The target is a clan AA aspartic protease from Bacteroidales, possibly a single domain of it.

Target sequence: MEIKIPIEIVELEDNSFHIIVSLQIGSIEGDFIIDTGASVTVIDKLTPFTYEPLDDVSEINSGGVCGEINEVQLVNITALQIGNHTIENVHAAVIDLQYVNSLYDKHLQRRIAGLLGSDFLVRHEAVIDYGNKALTLKVSA

Starting minibinder: SPETERRRFRVIYFALFTAFRSLLGHGNDEVFDALEAFREAIDSPDFSPEEARERYKELEEALKRLQ

Modelled complex:
Amino acid sequence: MEIKIPIEIVELEDNSFHIIVSLQIGSIEGDFIIDTGASVTVIDKLTPFTYEPLDDVSEINSGGVCGEINEVQLVNITALQIGNHTIENVHAAVIDLQYVNSLYDKHLQRRIAGLLGSDFLVRHEAVIDYGNKALTLKVSA
Amino acid sequence: SPETERRRFRVIYFALFTAFRSLLGHGNDEVFDALEAFREAIDSPDFSPEEARERYKELEEALKRLQ
């Protein structure tokens, strides 16, 4: 089944455009940048989202090797709500976006809660419709 | 293993580059230099997790100075 979610197109300095979509994890709603150039979906470490740790990196890369890296936590988001639809088992890296958010706040008075990367966009066969300001995703019924 | 740590650092690099990409041209050569140094340490044929971690800390300090 397909769902359409409104997106917001914002302009940063130097004629740079970002695409923002709102979504919810648990009881917390947050703005995510849609980034087709990112391989990995990211959630902000300082946003208190609920998630489960992944045992290793293999679930992101299928067949990766487990190791300990204190700077990045790899997680599973059991349920992510977008466009009033629940998507299950979204993988992400938890990264401190405090410094990026300082710049977003200074320039746009905005805060981002994460980035939707190509891992998510490919999984859901995403279509970014700039003309209608919508994101179309294929999801399960 | 060192290769597992390389992969994790590469995830960090792409996530940070992605998050900061729209702002890289905002006149902050220090952050650009630190990102490149981090990438070079990650992609080095003589990869050292300790060196990559040190380049990551330098990147964090550069990001802090944007404030």

All structures and binding effects here are computed predictions, not experimental findings.

Problem: The starting design cannot be placed reliably on the target, so its contacts are unknown. What comes of changing phenylalanine 9 to glutamine and leucine 23 to valine, both in its first helix?

Solution: Predicted binding is about the same, and the start remains the working design. Val23 rests against the target's Val100 and Gln9 grazes its Ile69, apparently to little benefit.

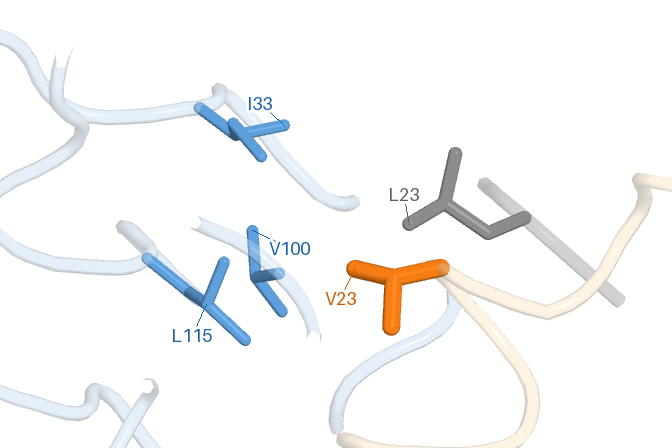
Leucine 23 to valine near the target's Ile33, Val100 and Leu115, with the old binder overlaid on the new pose (old side chain gray, new orange, target blue). In every panel, a dashed line is a polar contact in that particular model; the text follows the consensus of the predictions, so the two can differ.

Problem: What about alanine 19 to proline, another first-helix position with unknown contacts?

Solution: This mutant is expected to be a stronger binder and becomes the working design. Pro19 lies against the target's Val100. Proline often disrupts helices, but here its rigid, nonpolar ring may suit the hydrophobic surface.

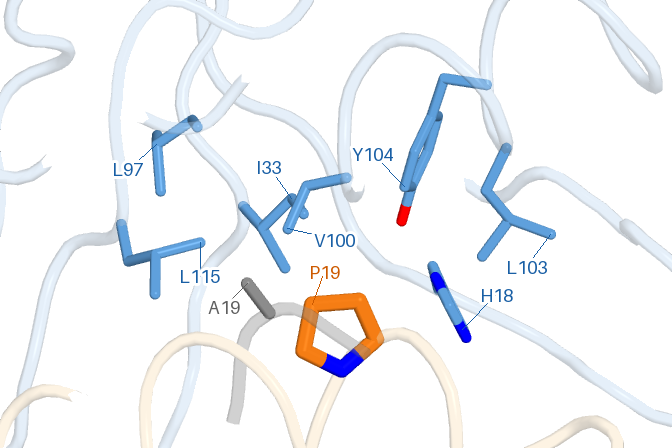
Alanine 19 to proline among the target's Leu97, Val100, Leu103 and Tyr104.

Problem: The binder's neighboring Phe20 leans on the target's Tyr99 and Leu103. What does phenylalanine 20 to serine do?

Solution: The edit is predicted to be harmful and is dropped. The binder no longer docks convincingly, probably because a small polar side chain cannot cover the nonpolar patch that the ring did.

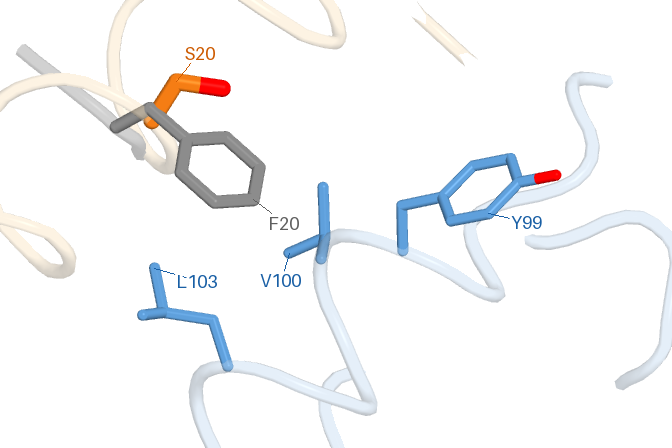
Phenylalanine 20 to serine, overlaid on the earlier pose, by the target's Tyr99, Val100 and Leu103.

Problem: Arg53, in the binder's third helix, just brushes the target's Cys66. How does arginine 53 to serine fare?

Solution: It is predicted to be harmless but no improvement, so Arg53 stays. Serine brushes the same cysteine, and the binder's Tyr56 gains contact with the target's Ile69. Little seems to depend on the arginine.

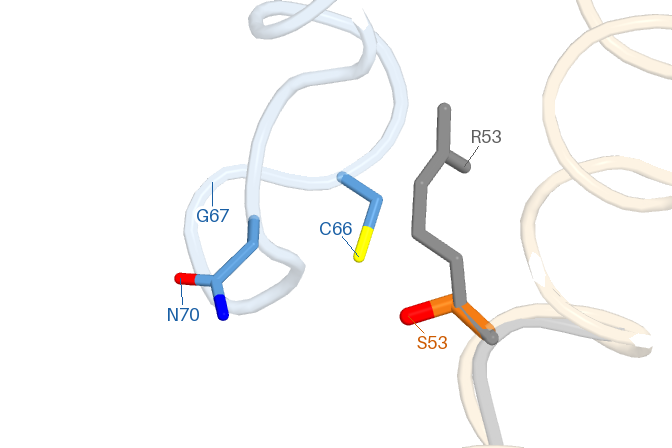
Arginine 53 to serine near the target's Cys66, Gly67 and Asn70.

Problem: Ala15, in the binder's first helix, lightly touches the target's Val42, Ile95, Val100 and Leu115. What follows from alanine 15 to tyrosine?

Solution: The prediction hardly moves, and alanine stays. Tyr15 meets the target's Ile95, Leu97 and Val100 and hydrogen-bonds to its Asp96 backbone, while the binder's Ser1 loses a backbone hydrogen bond to the target's Glu59. Added contact need not improve predicted binding.

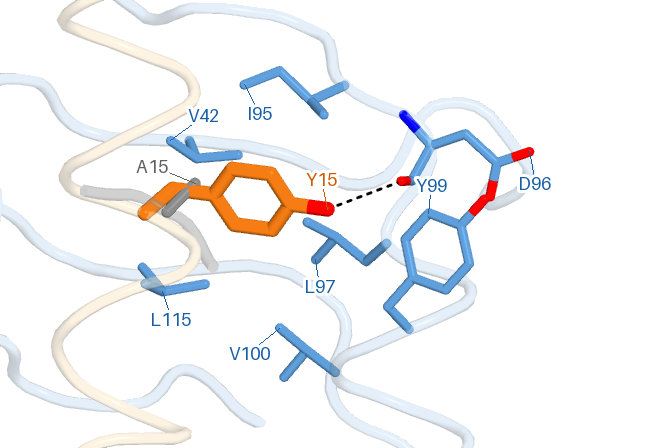
Alanine 15 to tyrosine among the target's Ile95, Asp96, Leu97 and Val100.

Problem: The binder's terminal Gln67 touches and hydrogen-bonds to the target's Ser102. How does glutamine 67 to leucine compare?

Solution: The two come out level in the prediction, and glutamine stays. Leu67 contacts the target's Tyr99, Ser102 and Leu103, perhaps trading a hydrogen bond for packing of similar worth. The binder's Leu23 also reaches the target's Leu12, while Ser1 loses its bond.

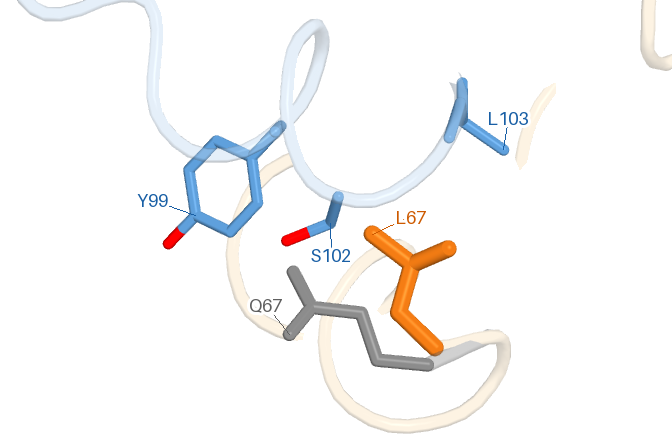
Glutamine 67 to leucine beside the target's Tyr99, Ser102 and Leu103.

Problem: With the binder's Arg53 still only skimming the target's Cys66, what does arginine 53 to isoleucine bring?

Solution: The edit is computed to be neutral and is not kept. The binder's Ile53 and Tyr56 both settle against the target's Ile69, and Ser1 again loses its bond. Position 53 appears to accept charged, polar and nonpolar residues alike.

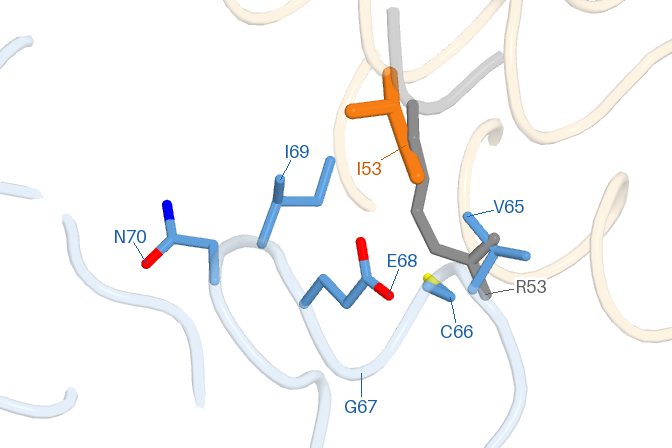
Arginine 53 to isoleucine along the target's loop from Val65 to Asn70.

Problem: In the binder's first helix, Glu5 has no lasting contact, while Arg8 lies against the target's Ile60 and Val72 and hydrogen-bonds to the Val72 backbone. What do glutamate 5 to lysine and arginine 8 to asparagine do together?

Solution: Expected binding is essentially unchanged, and neither is adopted. Lys5 finds no partner, and the shorter Asn8 keeps only the packing against the target's Val72. The lost contacts have no evident cost.

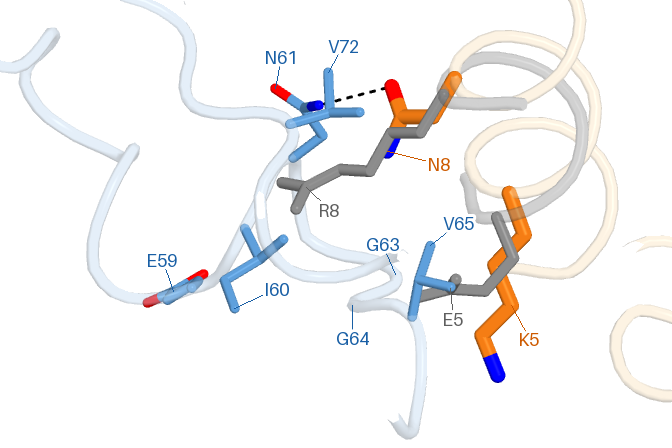
Arginine 8 to asparagine and glutamate 5 to lysine near the target's Glu59, Ile60 and Val72.

Problem: In the binder's first helix, Thr18 hydrogen-bonds to the target's Asp35, Ser22 bonds to its Ser16 and His18, and Leu23 touches its Glu13, Leu103 and His107. The binder's Tyr56 has no steady partner. What results from threonine 18 to aspartate, serine 22 to isoleucine, leucine 23 to valine and tyrosine 56 to glutamate?

Solution: The mutant is expected to be a weaker binder and is discarded. It has no dependable pose. Asp18 may repel the target's Asp35, and isoleucine lacks serine's hydroxyl, but no single edit can be blamed.

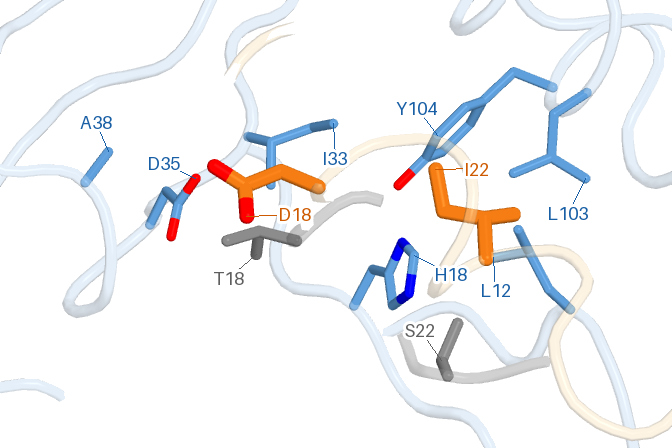
Serine 22 to isoleucine and threonine 18 to aspartate, overlaid on the earlier pose, near the target's His18 and Asp35.

Problem: The backbone of the binder's Ser1 hydrogen-bonds to the target's Glu59. What is the effect of serine 1 to aspartate?

Solution: The mutant ties in the prediction, so serine remains. Asp1 holds no steady contact, while the binder's Pro19 gains a backbone hydrogen bond to the target's His18. The bond at the tip seems dispensable.

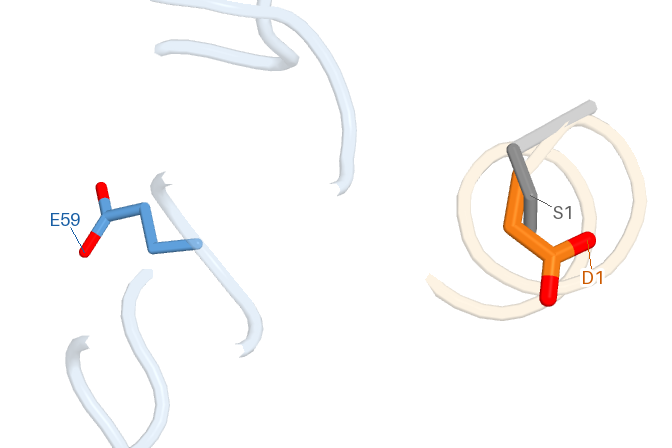
Serine 1 to aspartate near the target's Glu59.

Problem: The binder's Glu5 has no steady partner, and Lys64, in its third helix, grazes the target's Tyr99. What comes of glutamate 5 to threonine with lysine 64 to aspartate?

Solution: The pair comes out ahead in the prediction and enters the working design. Asp64 lies against the target's Tyr99 and hydrogen-bonds to it, Thr5 brushes the target's Glu68 and Ile69, and Ser1 loses its bond. The new hydrogen bond may help, as may removing a negative charge near target glutamates; the effects cannot be separated.

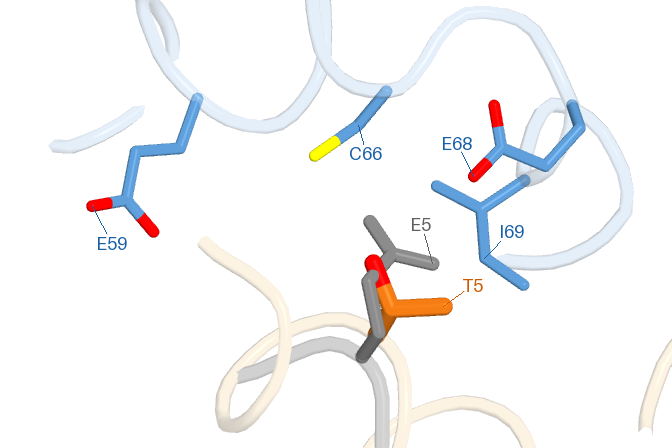
Glutamate 5 to threonine near the target's Glu59, Glu68 and Ile69.

Problem: The binder's Arg8 now rests on the target's Ile69 and Val72. Does arginine 8 to lysine matter?

Solution: It is computed to be favorable and is carried forward. Lys8 keeps both contacts, adds the target's Leu74, hydrogen-bonds to its Val72 backbone and forms a salt bridge with its Asp55. Lysine's slim chain probably fits among the nonpolar residues while delivering a charge to the acid, which neither arginine nor asparagine managed.

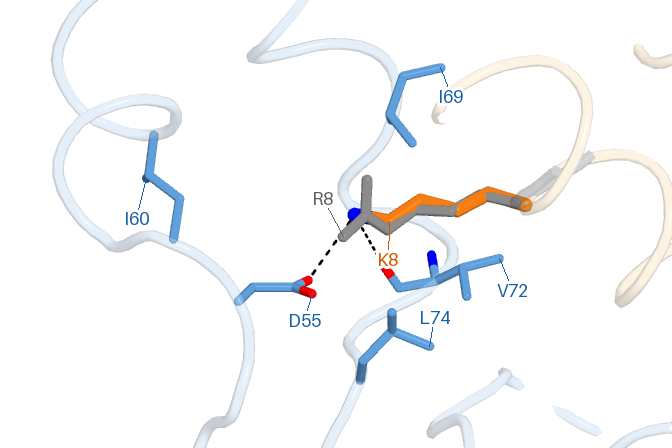
Arginine 8 to lysine with the target's Asp55, Ile69, Val72 and Leu74.

Problem: The binder's Thr18 touches and hydrogen-bonds to the target's Asp35. What happens with threonine 18 to arginine?

Solution: This mutant falls far behind in the prediction and is dropped. Despite its opposite charge, Arg18 makes no lasting contact, and the binder shifts. Its Pro19 and Phe20 leave the target's Val100 and Tyr99 for His18, Phe20 also meets the target's Ile33, and Lys8 loses the target's Leu74. Since the aspartate mutant also lost ground, this site may need a small, neutral hydrogen-bonding residue.

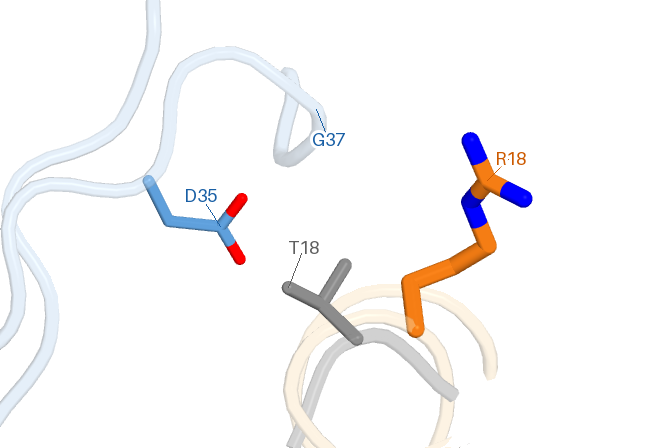
Threonine 18 to arginine near the target's Asp35 and Gly37.

Problem: Ile12, in the binder's first helix, touches the target's Val72, and the binder's Gln67 touches the target's Ser102. How do isoleucine 12 to leucine and glutamine 67 to aspartate fare?

Solution: Predicted binding holds steady, and the working design stands. Leu12 spans the target's Glu71, Val72 and Ile95, and Asp67 makes a backbone hydrogen bond to its Lys106. However, the binder's Asp64 lets go of the target's Tyr99, so gains and losses may cancel.

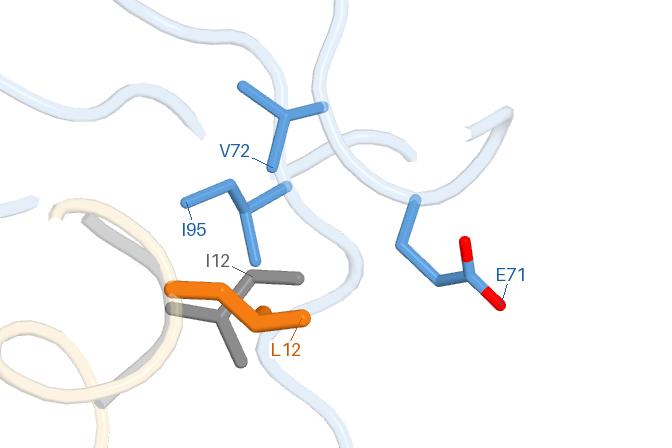
Isoleucine 12 to leucine with the target's Glu71, Val72 and Ile95.

Problem: The binder's Phe20 and Leu63 both contact the target's Tyr99, and Phe20 also reaches its Leu103. What about phenylalanine 20 to isoleucine with leucine 63 to methionine?

Solution: The combination is computed to be unfavorable and is not kept. Met63 still meets the tyrosine, but Ile20 has no steady contact. The binder's Leu23 gains the target's Leu12 and Tyr104, while Lys8 and Ser22 lose hydrogen bonds. Alongside the serine result, this suggests position 20 needs the ring's reach, though methionine may contribute.

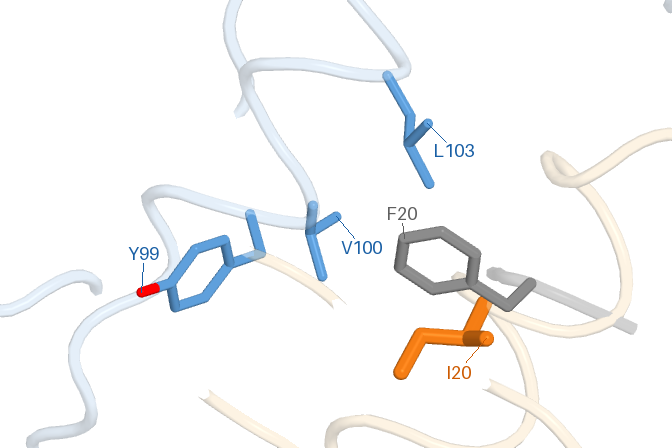
Phenylalanine 20 to isoleucine by the target's Tyr99, Val100 and Leu103.

Problem: Glu61, in the binder's third helix, has no regular contact with the target. What does glutamate 61 to alanine change?

Solution: The edit is predicted to make little difference, and glutamate stays. Ala61 is likewise out of reach. The binder's Lys8 loses its bond to the target's Val72 backbone without apparent penalty.

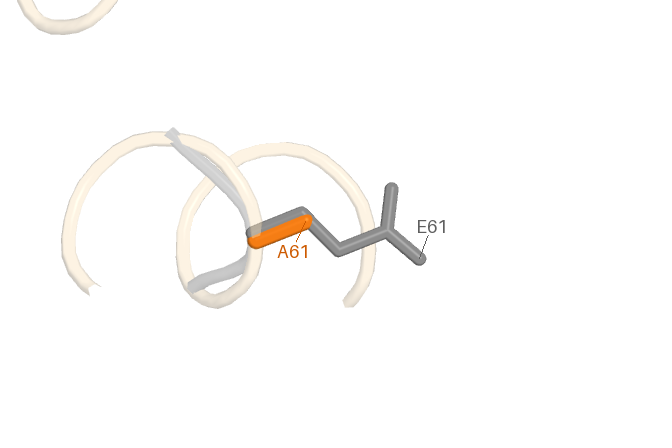
Glutamate 61 to alanine, with no target residue near enough to draw.

Problem: The binder's Val11 contacts the target's Val40 and Ile95, and Ile12 contacts its Val72. The binder's Phe14 skims the target's Asp35, Gly37 and Ala38, and Tyr56 skims its Glu71. What follows from valine 11 to isoleucine, isoleucine 12 to leucine, phenylalanine 14 to glycine and tyrosine 56 to phenylalanine?

Solution: Together they are predicted to be helpful, and all are kept. Ile11 retains the target's Val40, Leu12 covers its Glu71, Val72 and Ile95, Phe56 rests on its Glu71, and Gly14 grazes its Asp35 and Ala38. The binder's Thr4, Ser22 and His26 gain contacts with the target's Glu59, Ser16 and Glu13, respectively. The helix may seat more snugly, but no edit earns individual credit, and Leu12 brought no net gain earlier.

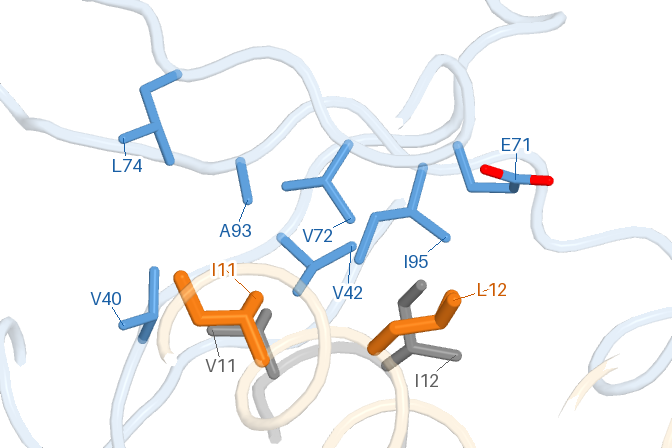
Valine 11 to isoleucine and isoleucine 12 to leucine near the target's Val40, Glu71, Val72 and Ile95.

This mutant is the best overall, with a confidently modelled interface, and is expected to be a far stronger binder than the start.

Final sequence: SPETTRRKFRILYGALFTPFRSLLGHGNDEVFDALEAFREAIDSPDFSPEEARERFKELEEALDRLQ

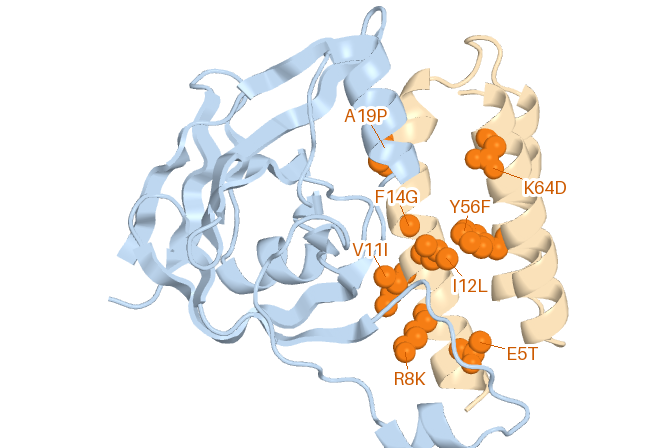
The final complex, with the target pale blue, the binder pale orange and side chains that differ from the start as orange spheres.

The predictions favor a binder whose first helix carries most of the interface. Edits tested alone support lysine at 8 for the target's Asp55 and nearby nonpolar residues, small neutral threonine at 18 for its Asp35, proline at 19 for its Val100, and an aromatic ring at 20 for its Tyr99 and Leu103.

Less certain, because they changed only in groups, are aliphatic residues at binder positions 11 and 12 for the target's Val40, Val72 and Ile95, serine at 22 for its Ser16 and His18, phenylalanine at 56 for its Glu71, and aspartate at 64 for its Tyr99. The substitutions tried at binder positions 1, 15, 53, 61 and 67 make little predicted difference. The predictions argue against placing a charge at 18, removing the ring at 20, or adding contacts at the expense of these anchors.